Fitting a nanobody to FRMD4A

The surface in question, on human FERM domain-containing protein 4A (FRMD4A), is made of strands, loops and neighbouring helices, with a mix of aromatic, aliphatic and charged side chains.

Target sequence: RRCQVHLLDDRKLELLVQPKLLAKELLDLVASHFNLKEKEYFGIAFTDETGHLNWLQLDRRVLEHDFPKKSGPVVLYFCVRFYIESISYLKDNATIELFFLNAKSCIYKELIDVDSEVVFELASYILQEAKGDFSSNEVVRSDLKKLPALPTQALKEHPSLAYCEDRVIEHYKKLNGQTRGQAIVNYMSIVESLPTYGVHYYAVKDKQGIPWWLGLSYKGIFQYDYHDKVKPRKIFQWRQLENLYFREKKFSVEVHDPRRASVTRRTFGHSGIAVHTWYACPALIKSIWAMAISQHQFYLDRK

Starting nanobody: DVQLVESGGGLVQPGGSLRLSCAASGFTFSSYAVGWFRQAPGKEREFIGAISGSGGSTYYAVSEKGRFTISRDNSKNTLYLQMNSLRPEDTAVYYCAKSEYDITYKVGGKTYYMDVWGQGTLVTVSS

Modelled complex:
């Protein structure tokens, strides 16, 4: 079967995938393209028939996944799956560069909530990384047309493109003499401080039908008001979780709550166990559960 | 209606073995996790273990120390508990129970959320 793997640098890897190929073997092939050793942070994703993002299970064959029934090649994405608090924990430059490419993509696609002035500062680091020191306003304006540095929403919030370009130039002029590596580190330091960075968001509802965002990240599971992806209402740290389960349209977590000293006929073991439940279509519930399990295993296994 | 009926209880000598059965009806048995619990006189109901709908995953309470084996036969809609090396402390009413969920993922201590219970079967371990 023909497959397209979209890479983090906007390139595509075209493959004829044999029926026996394991997802792990596909990940290894893509990783070798980048000379990537720290593969544990990455995965291969696809959009299912319902429009939700899913991840290839490394121990399964690629073609055994439920891809959309469309003509043409299977579309796959090489992505960061497991975020970390800081790129300073990464051992290899190849890994750091892929995290940088991923962060640029997330900012450009408006997946991260970012103030416009921060976008302009981030764009200055993109220029420094790609082009080196500031030379002239005309060169910067030309380079900004070629680079995915300014997301559309940031441009719309201001009276002109020229205003936005001038703000970028002001930040860029301050960077004279920074190396490519320093620009990457400074870029990532800003992005890593953003509240929406590194969070996998899912649209869910409670038992009363009220919509929420459920966010999964290295810190745990977050519940947000539907209109505020930045400030969580509830935070469930991975170490606080006693159990995760799902059925059809519901996903539930059990957390230790020391203020709650009850044992019901249907729950056993721990004084102070609280249950939180969210609802969505069955396909999304399975995706949430699979992501939660993988995040929990990954982050509690790390030190 | 959803129903769970335990059988196989009785009197057994210390060191003996006993196999309990739980017949399920009124629901798609293979779609739900099921488990065993027990309650000794004057004590709280105690979790013994559980098995996933497919039978591929099992979980046992630490207290039983590997003397008990849970299995299911989805073609017969039956849950089993094989108990070996029985002790007087195992004397209790044994209950099977159905989870509302297809699968759970344990974090720390395992807790199963059960929505339907059987009536129980008495196991007495005595000389």
């Amino acid at each position: 079967r023909r497959c397209q793997v979209h890479l983090l640098d906007d390139r595509k890897l075209e493959l004829l995938v044999q029926p026996k190929l394991l997802a792990k073997e596909l990940l290894d092939l893509v990783a070798s393209h980048f000379n990537l050793k720290e593969k544990e942070y990455f995965g291969i994703a696809f959009t299912d028939e319902t429009g939700h993002l899913n991840w290839l299970q490394l121990d399964r064959r690629v073609l055994e996944h439920d891809f959309p029934k469309k003509s043409g090649p299977v579309v796959l994405y090489f992505c960061v799956r497991f975020y970390i608090e800081s790129i300073s924990y990464l051992k290899d430059n190849a890994t750091i560069e892929l995290f940088f490419l991923n962060a640029k993509s997330c900012i450009y696609k408006e997946l991260i909530d970012v103030d416009s002035e921060v976008v302009f500062e981030l764009a200055s680091y993109i220029l420094q990384e790609a082009k080196g020191d500031f030379s002239s306003n005309e060169v910067v304006r030309s380079d900004l047309k070629k680079l995915p540095a300014l997301p559309t929403q940031a441009l719309k919030e201001h009276p002109s493109l020229a205003y936005c370009e001038d703000r970028v130039i002001e930040h860029y002029k301050k960077l004279n003499g920074q190396t490519r590596g320093q620009a990457i580190v400074n870029y990532m330091s800003i992005v890593e401080s953003l509240p929406t960075y590194g969070v996998h968001y899912y649209a869910v509802k409670d038992k009363q039908g009220i919509p929420w965002w459920l966010g999964l990240s290295y810190k745990g599971i977050f519940q947000y008001d539907y209109h505020d992806k930045v400030k969580p209402r509830k935070i469930f740290q991975w170490r606080q979780l006693e159990n995760l389960y799902f059925r059809e349209k519901k996903f539930s977590v059990e957390v230790h709550d020391p203020r709650r000293a009850s044992v019901t006929r249907r729950t056993f073991g721990h004084s102070g166990i609280a249950v939180h439940t969210w609802y969505a279509c069955p396909a999304l519930i399975k995706s949430i559960w699979a992501m939660a399990i993988s995040q929990h295993q990954f982050y509690l296994d790390r030190k | 209606d959803v129903q769970l009926v335990e059988s196989g209880g009785g009197l057994v000598q210390p060191g003996g073995s006993l196999r309990l059965s739980c017949a399920a009806s009124g629901f798609t048995f293979s779609s739900y996790a099921v488990g065993w619990f027990r309650q000794a006189p004057g004590k709280e109901r105690e979790f013994i273990g559980a098995i996933s709908g497919s039978g591929g995953s099992t979980y046992y309470a630490v207290s039983e120390k590997g003397r008990f084996t849970i299995s299911r036969d989805n073609s017969k809609n039956t849950l089993y508990l094989q108990m070996n090396s029985l002790r007087p402390e195992d004397t209790a009413v044994y209950y099977c129970a159905k989870s509302e969920y297809d699968i759970t993922y344990k974090v720390g201590g395992k807790t199963y959320y059960m929505d339907v219970w059987g009536q129980g079967t008495l196991v007495t371990v005595s000389s």

Numbering is sequential along each chain, with no antibody scheme, and every residue numbered above 200 is the target's. All structures and shifts in binding here are computed, and no experiment has checked them.

Q: What comes of three swaps in the binder's CDR3 loop, I103Y, T104I and V107I?

A: Predicted affinity increases greatly, and this becomes the working design. The start has no reliable pose. Now Ile107 nestles among the target's Trp238, Leu241, Leu244 and His296, Ile104 rests on Tyr245, and Tyr103 meets Phe246 and Trp289. Backbone hydrogen bonds tie the loop to Glu242 and Phe246. Added hydrophobic surface probably helps, though no single swap can take the credit.

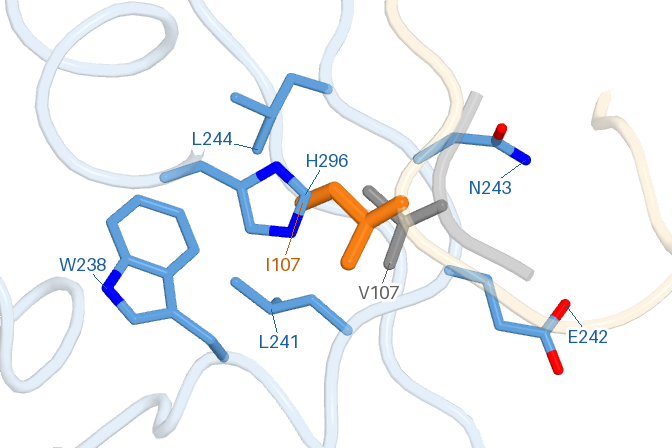
V107I beside target Trp238, Leu241, Leu244 and His296, with the old side chain gray, the new one orange and target residues blue. Dashes in these pictures mark polar contacts in a single prediction; a bond that most other predictions lack is treated as absent in the text.

Q: What about E100Q, Y101F, Y103F, Y105V and V116Q?

A: The variant ranks far lower, with no dependable pose. It gives up Glu100's salt bridge to target Lys250, Tyr101's hydrogen bond to Ser252 and Tyr105's to His296. Any of these polar losses could matter.

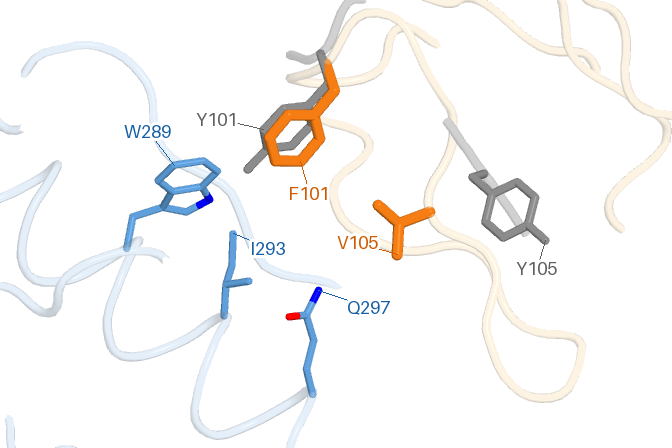
Y101F and Y105V near target Trp289, Ile293 and Gln297, with the old binder laid onto the new pose.

Q: How do S57E and K110R fare?

A: The ranking holds about level, so neither is kept. Position 57 makes no lasting contact either way. Lys110 only grazes target Glu242, whereas arginine forms a salt bridge with it and reaches His256, to no evident benefit.

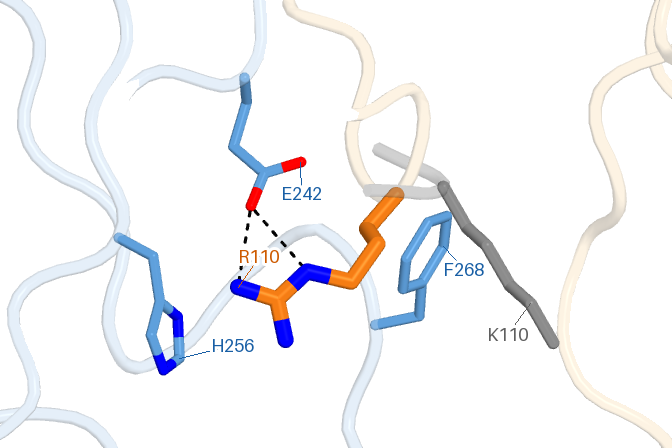
K110R with target Glu242, His256 and Phe268.

Q: And S31W, Y101W, I104Y and K106T?

A: This variant is far inferior by the score and cannot be placed reliably. In the working design, Ser31 hydrogen-bonds to target Arg247, while Tyr101 and Ile104 both lie against Tyr245. Larger rings may not fit along this strand.

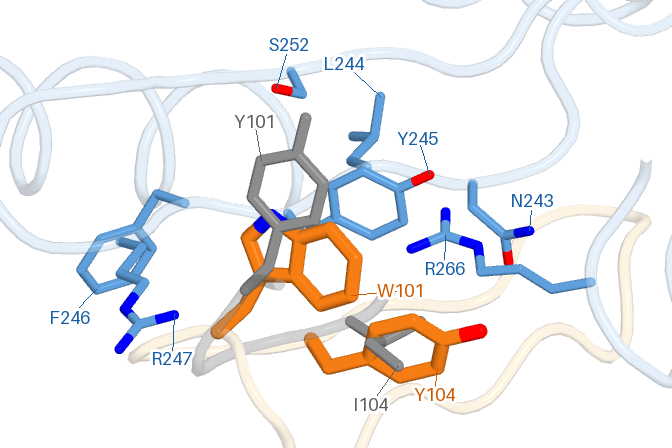
Y101W and I104Y with target Tyr245, Phe246, Arg247 and Ser252.

Q: What if K110R is paired with Y103I?

A: The pair probably ranks lower and is set aside. Isoleucine keeps the tyrosine's partners, target Phe246 and Trp289, but may cover them less well. Arg110 only brushes Glu242 here, and binder Thr111 loses touch with Gly269.

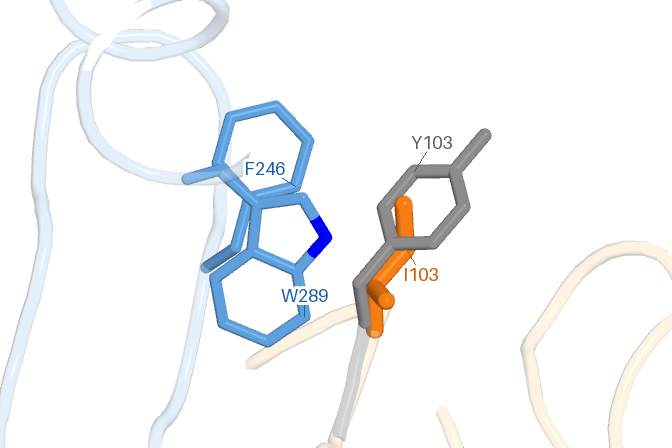
Y103I with target Phe246 and Trp289.

Q: Suppose Y103I and K110R come with A33I, I104L and Y112L?

A: Predicted affinity increases, and all five enter the working design. Leu104 touches target Asn243 as well as Tyr245, while Leu112 only skims the Asn243 that Tyr112 leaned on. Salt bridges form from Arg110 to Glu242 and from Asp102 to Arg247. Ile103 keeps the same partners, and position 33 still has none. Both bridges appeared earlier without a gain, so repacking around Asn243 may contribute.

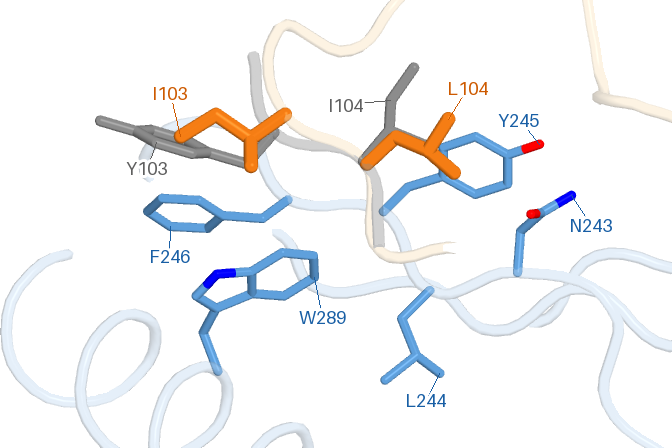
Y103I and I104L with target Asn243, Tyr245, Phe246 and Trp289.

Q: What do L104I and T111F do?

A: Predicted affinity is essentially unchanged, and the working design stays. Either isomer at 104 contacts target Asn243 and Tyr245. Phe111 keeps threonine's contacts with Asn243 and Ile273 and adds Glu242, a charged partner that may offer a phenyl ring little.

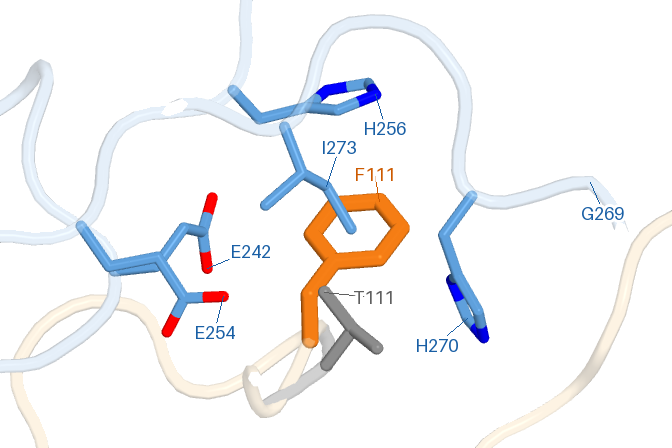
T111F with target Glu242, His256 and Ile273.

Q: How about S31D, K98R and L104I?

A: The variant ranks slightly lower and is dropped. Asp31 adds a salt bridge to target Arg247, position 98 stays out of steady contact, and 104 keeps its neighbours. The contacts do not explain the dip.

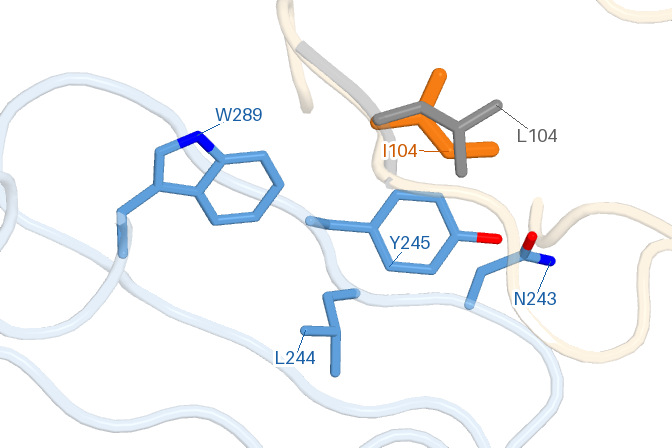
L104I with target Asn243, Leu244 and Tyr245.

Q: What follows from D102E and Y105F?

A: Predicted affinity decreases sharply, and no trustworthy pose remains. Tyr105 sits against target Leu244, Trp289, Ile293 and His296, and phenylalanine lacks the hydroxyl to hydrogen-bond with that histidine. Glutamate lengthens the side chain that pairs with Arg247. This variant alone cannot separate the two effects.

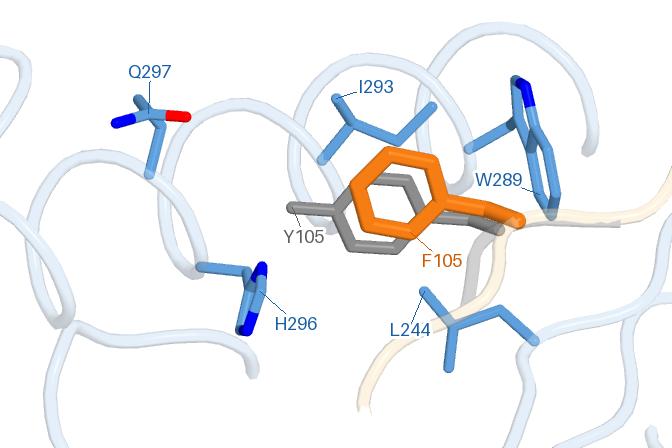
Y105F with target Leu244, Trp289, Ile293 and His296.

Q: And D102E alongside S31D, I103Y and L104I?

A: This set is superior by the score and becomes the working design. Asp31 forms a salt bridge with target Arg247, despite the like charge of nearby Glu248. Glu102 gives up its predecessor's bridge to Arg247 but gains a backbone bond to Phe246. Tyr103 returns a ring to Phe246 and Trp289, plausibly a better match, and Ile104 keeps leucine's contacts. Since Glu102 is tolerated here, suspicion for the previous result falls on Y105F.

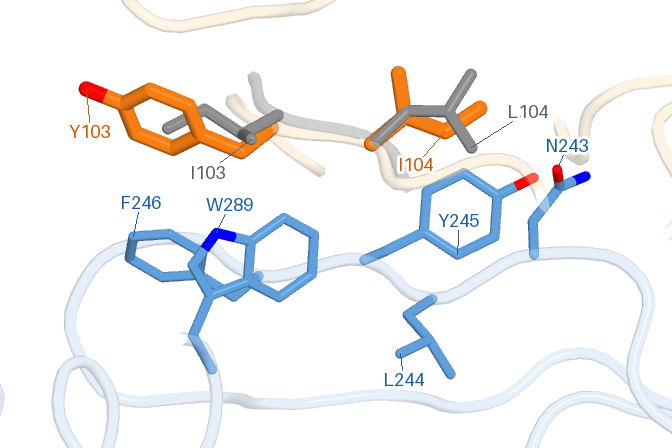
I103Y and L104I with target Asn243, Tyr245, Phe246 and Trp289.

Q: Where do E102D and G109S land?

A: They rank about the same and are not adopted. Asp102 regains the bridge to target Arg247, and Ser109 makes a backbone hydrogen bond to Glu242, which glycine hardly reached. Either acid seems to serve at 102.

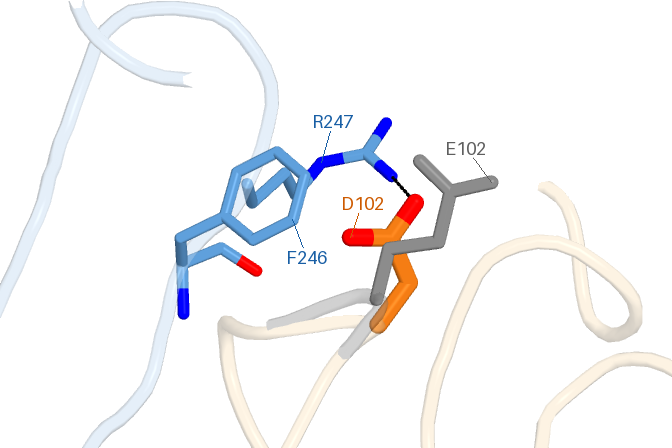
E102D with target Phe246 and Arg247.

Q: What if G109S comes with K106L?

A: The result is a near tie, so the working design stands. Ser109 again bonds to target Glu242. Leucine, like lysine, only grazes Glu242 and Asn243, which may be why losing the charge matters little.

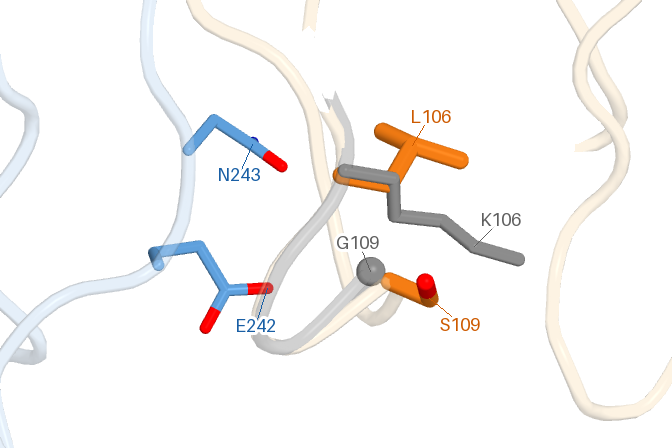
G109S and K106L with target Glu242 and Asn243.

Q: What does Y105L do alone?

A: Predicted affinity decreases, and tyrosine stays. Leucine preserves the backbone bond to target Leu244 and the same packing partners, but loses the hydrogen bond to His296. Valine and phenylalanine cannot make that bond either, which suggests the hydroxyl matters.

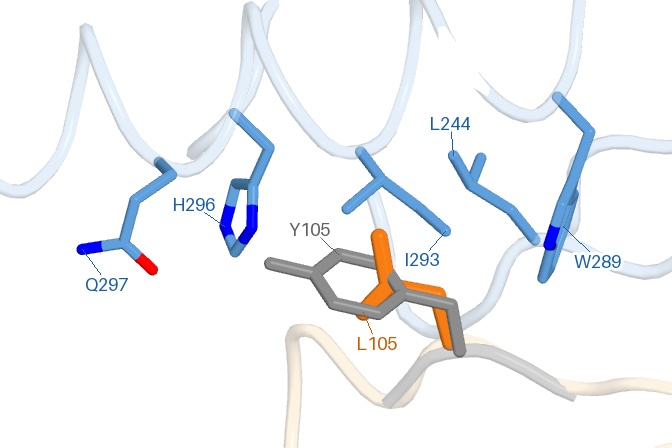
Y105L with target Leu244, Trp289, Ile293 and His296.

Q: And Y103G alone?

A: It is inferior by the score and is not kept. Glycine retains the backbone bond to target Phe246 but has no side chain to lay against Phe246 and Trp289, so that packing appears to count.

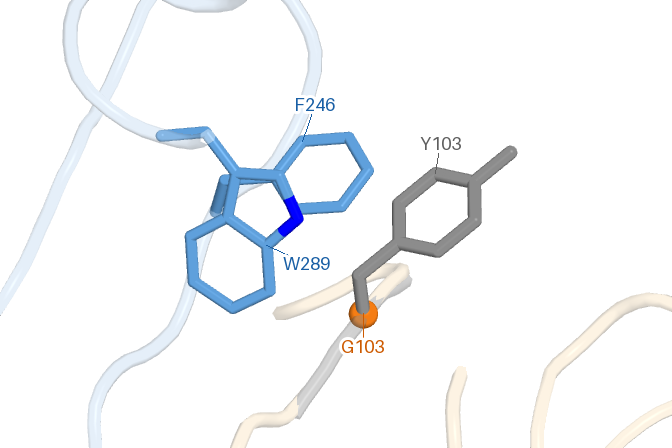
Y103G with target Phe246 and Trp289.

The best design overall carries S31D, A33I, D102E, I103Y, T104I, V107I, K110R and Y112L. It ranks far higher than the start, and its interface is modelled with moderate confidence.

Final sequence: DVQLVESGGGLVQPGGSLRLSCAASGFTFSDYIVGWFRQAPGKEREFIGAISGSGGSTYYAVSEKGRFTISRDNSKNTLYLQMNSLRPEDTAVYYCAKSEYEYIYKIGGRTLYMDVWGQGTLVTVSS

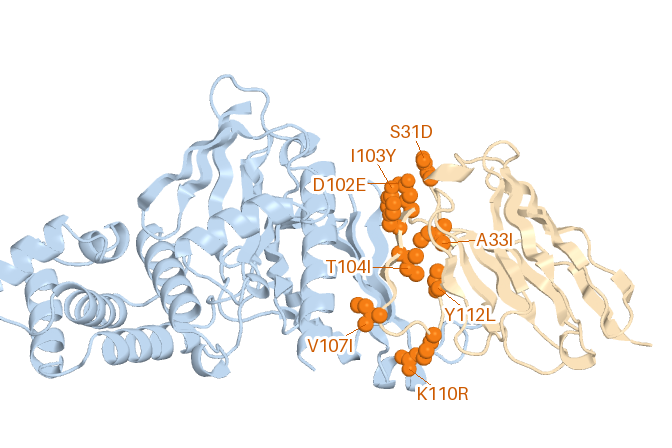
The final complex, with the target pale blue, the binder pale orange and side chains that differ from the start as orange spheres.

The predictions favor a CDR3 whose backbone hydrogen-bonds along the target from Glu242 to Phe246. Single swaps give the firmest evidence: tyrosine at binder position 105 to reach His296, and a substantial side chain at 103, probably best aromatic, against Phe246 and Trp289. Grouped swaps suggest isoleucine or leucine at 104, isoleucine at 107 in the hydrophobic patch by Trp238, and keeping Glu100 and Tyr101 for Lys250 and Ser252.

An acid near target Arg247 and an arginine near Glu242 fit, but extra salt bridges do not reliably raise predicted affinity. The predictions disfavor stripping the polar groups from the interface tyrosines, emptying position 103, and loading 31, 101 and 104 together with bigger rings.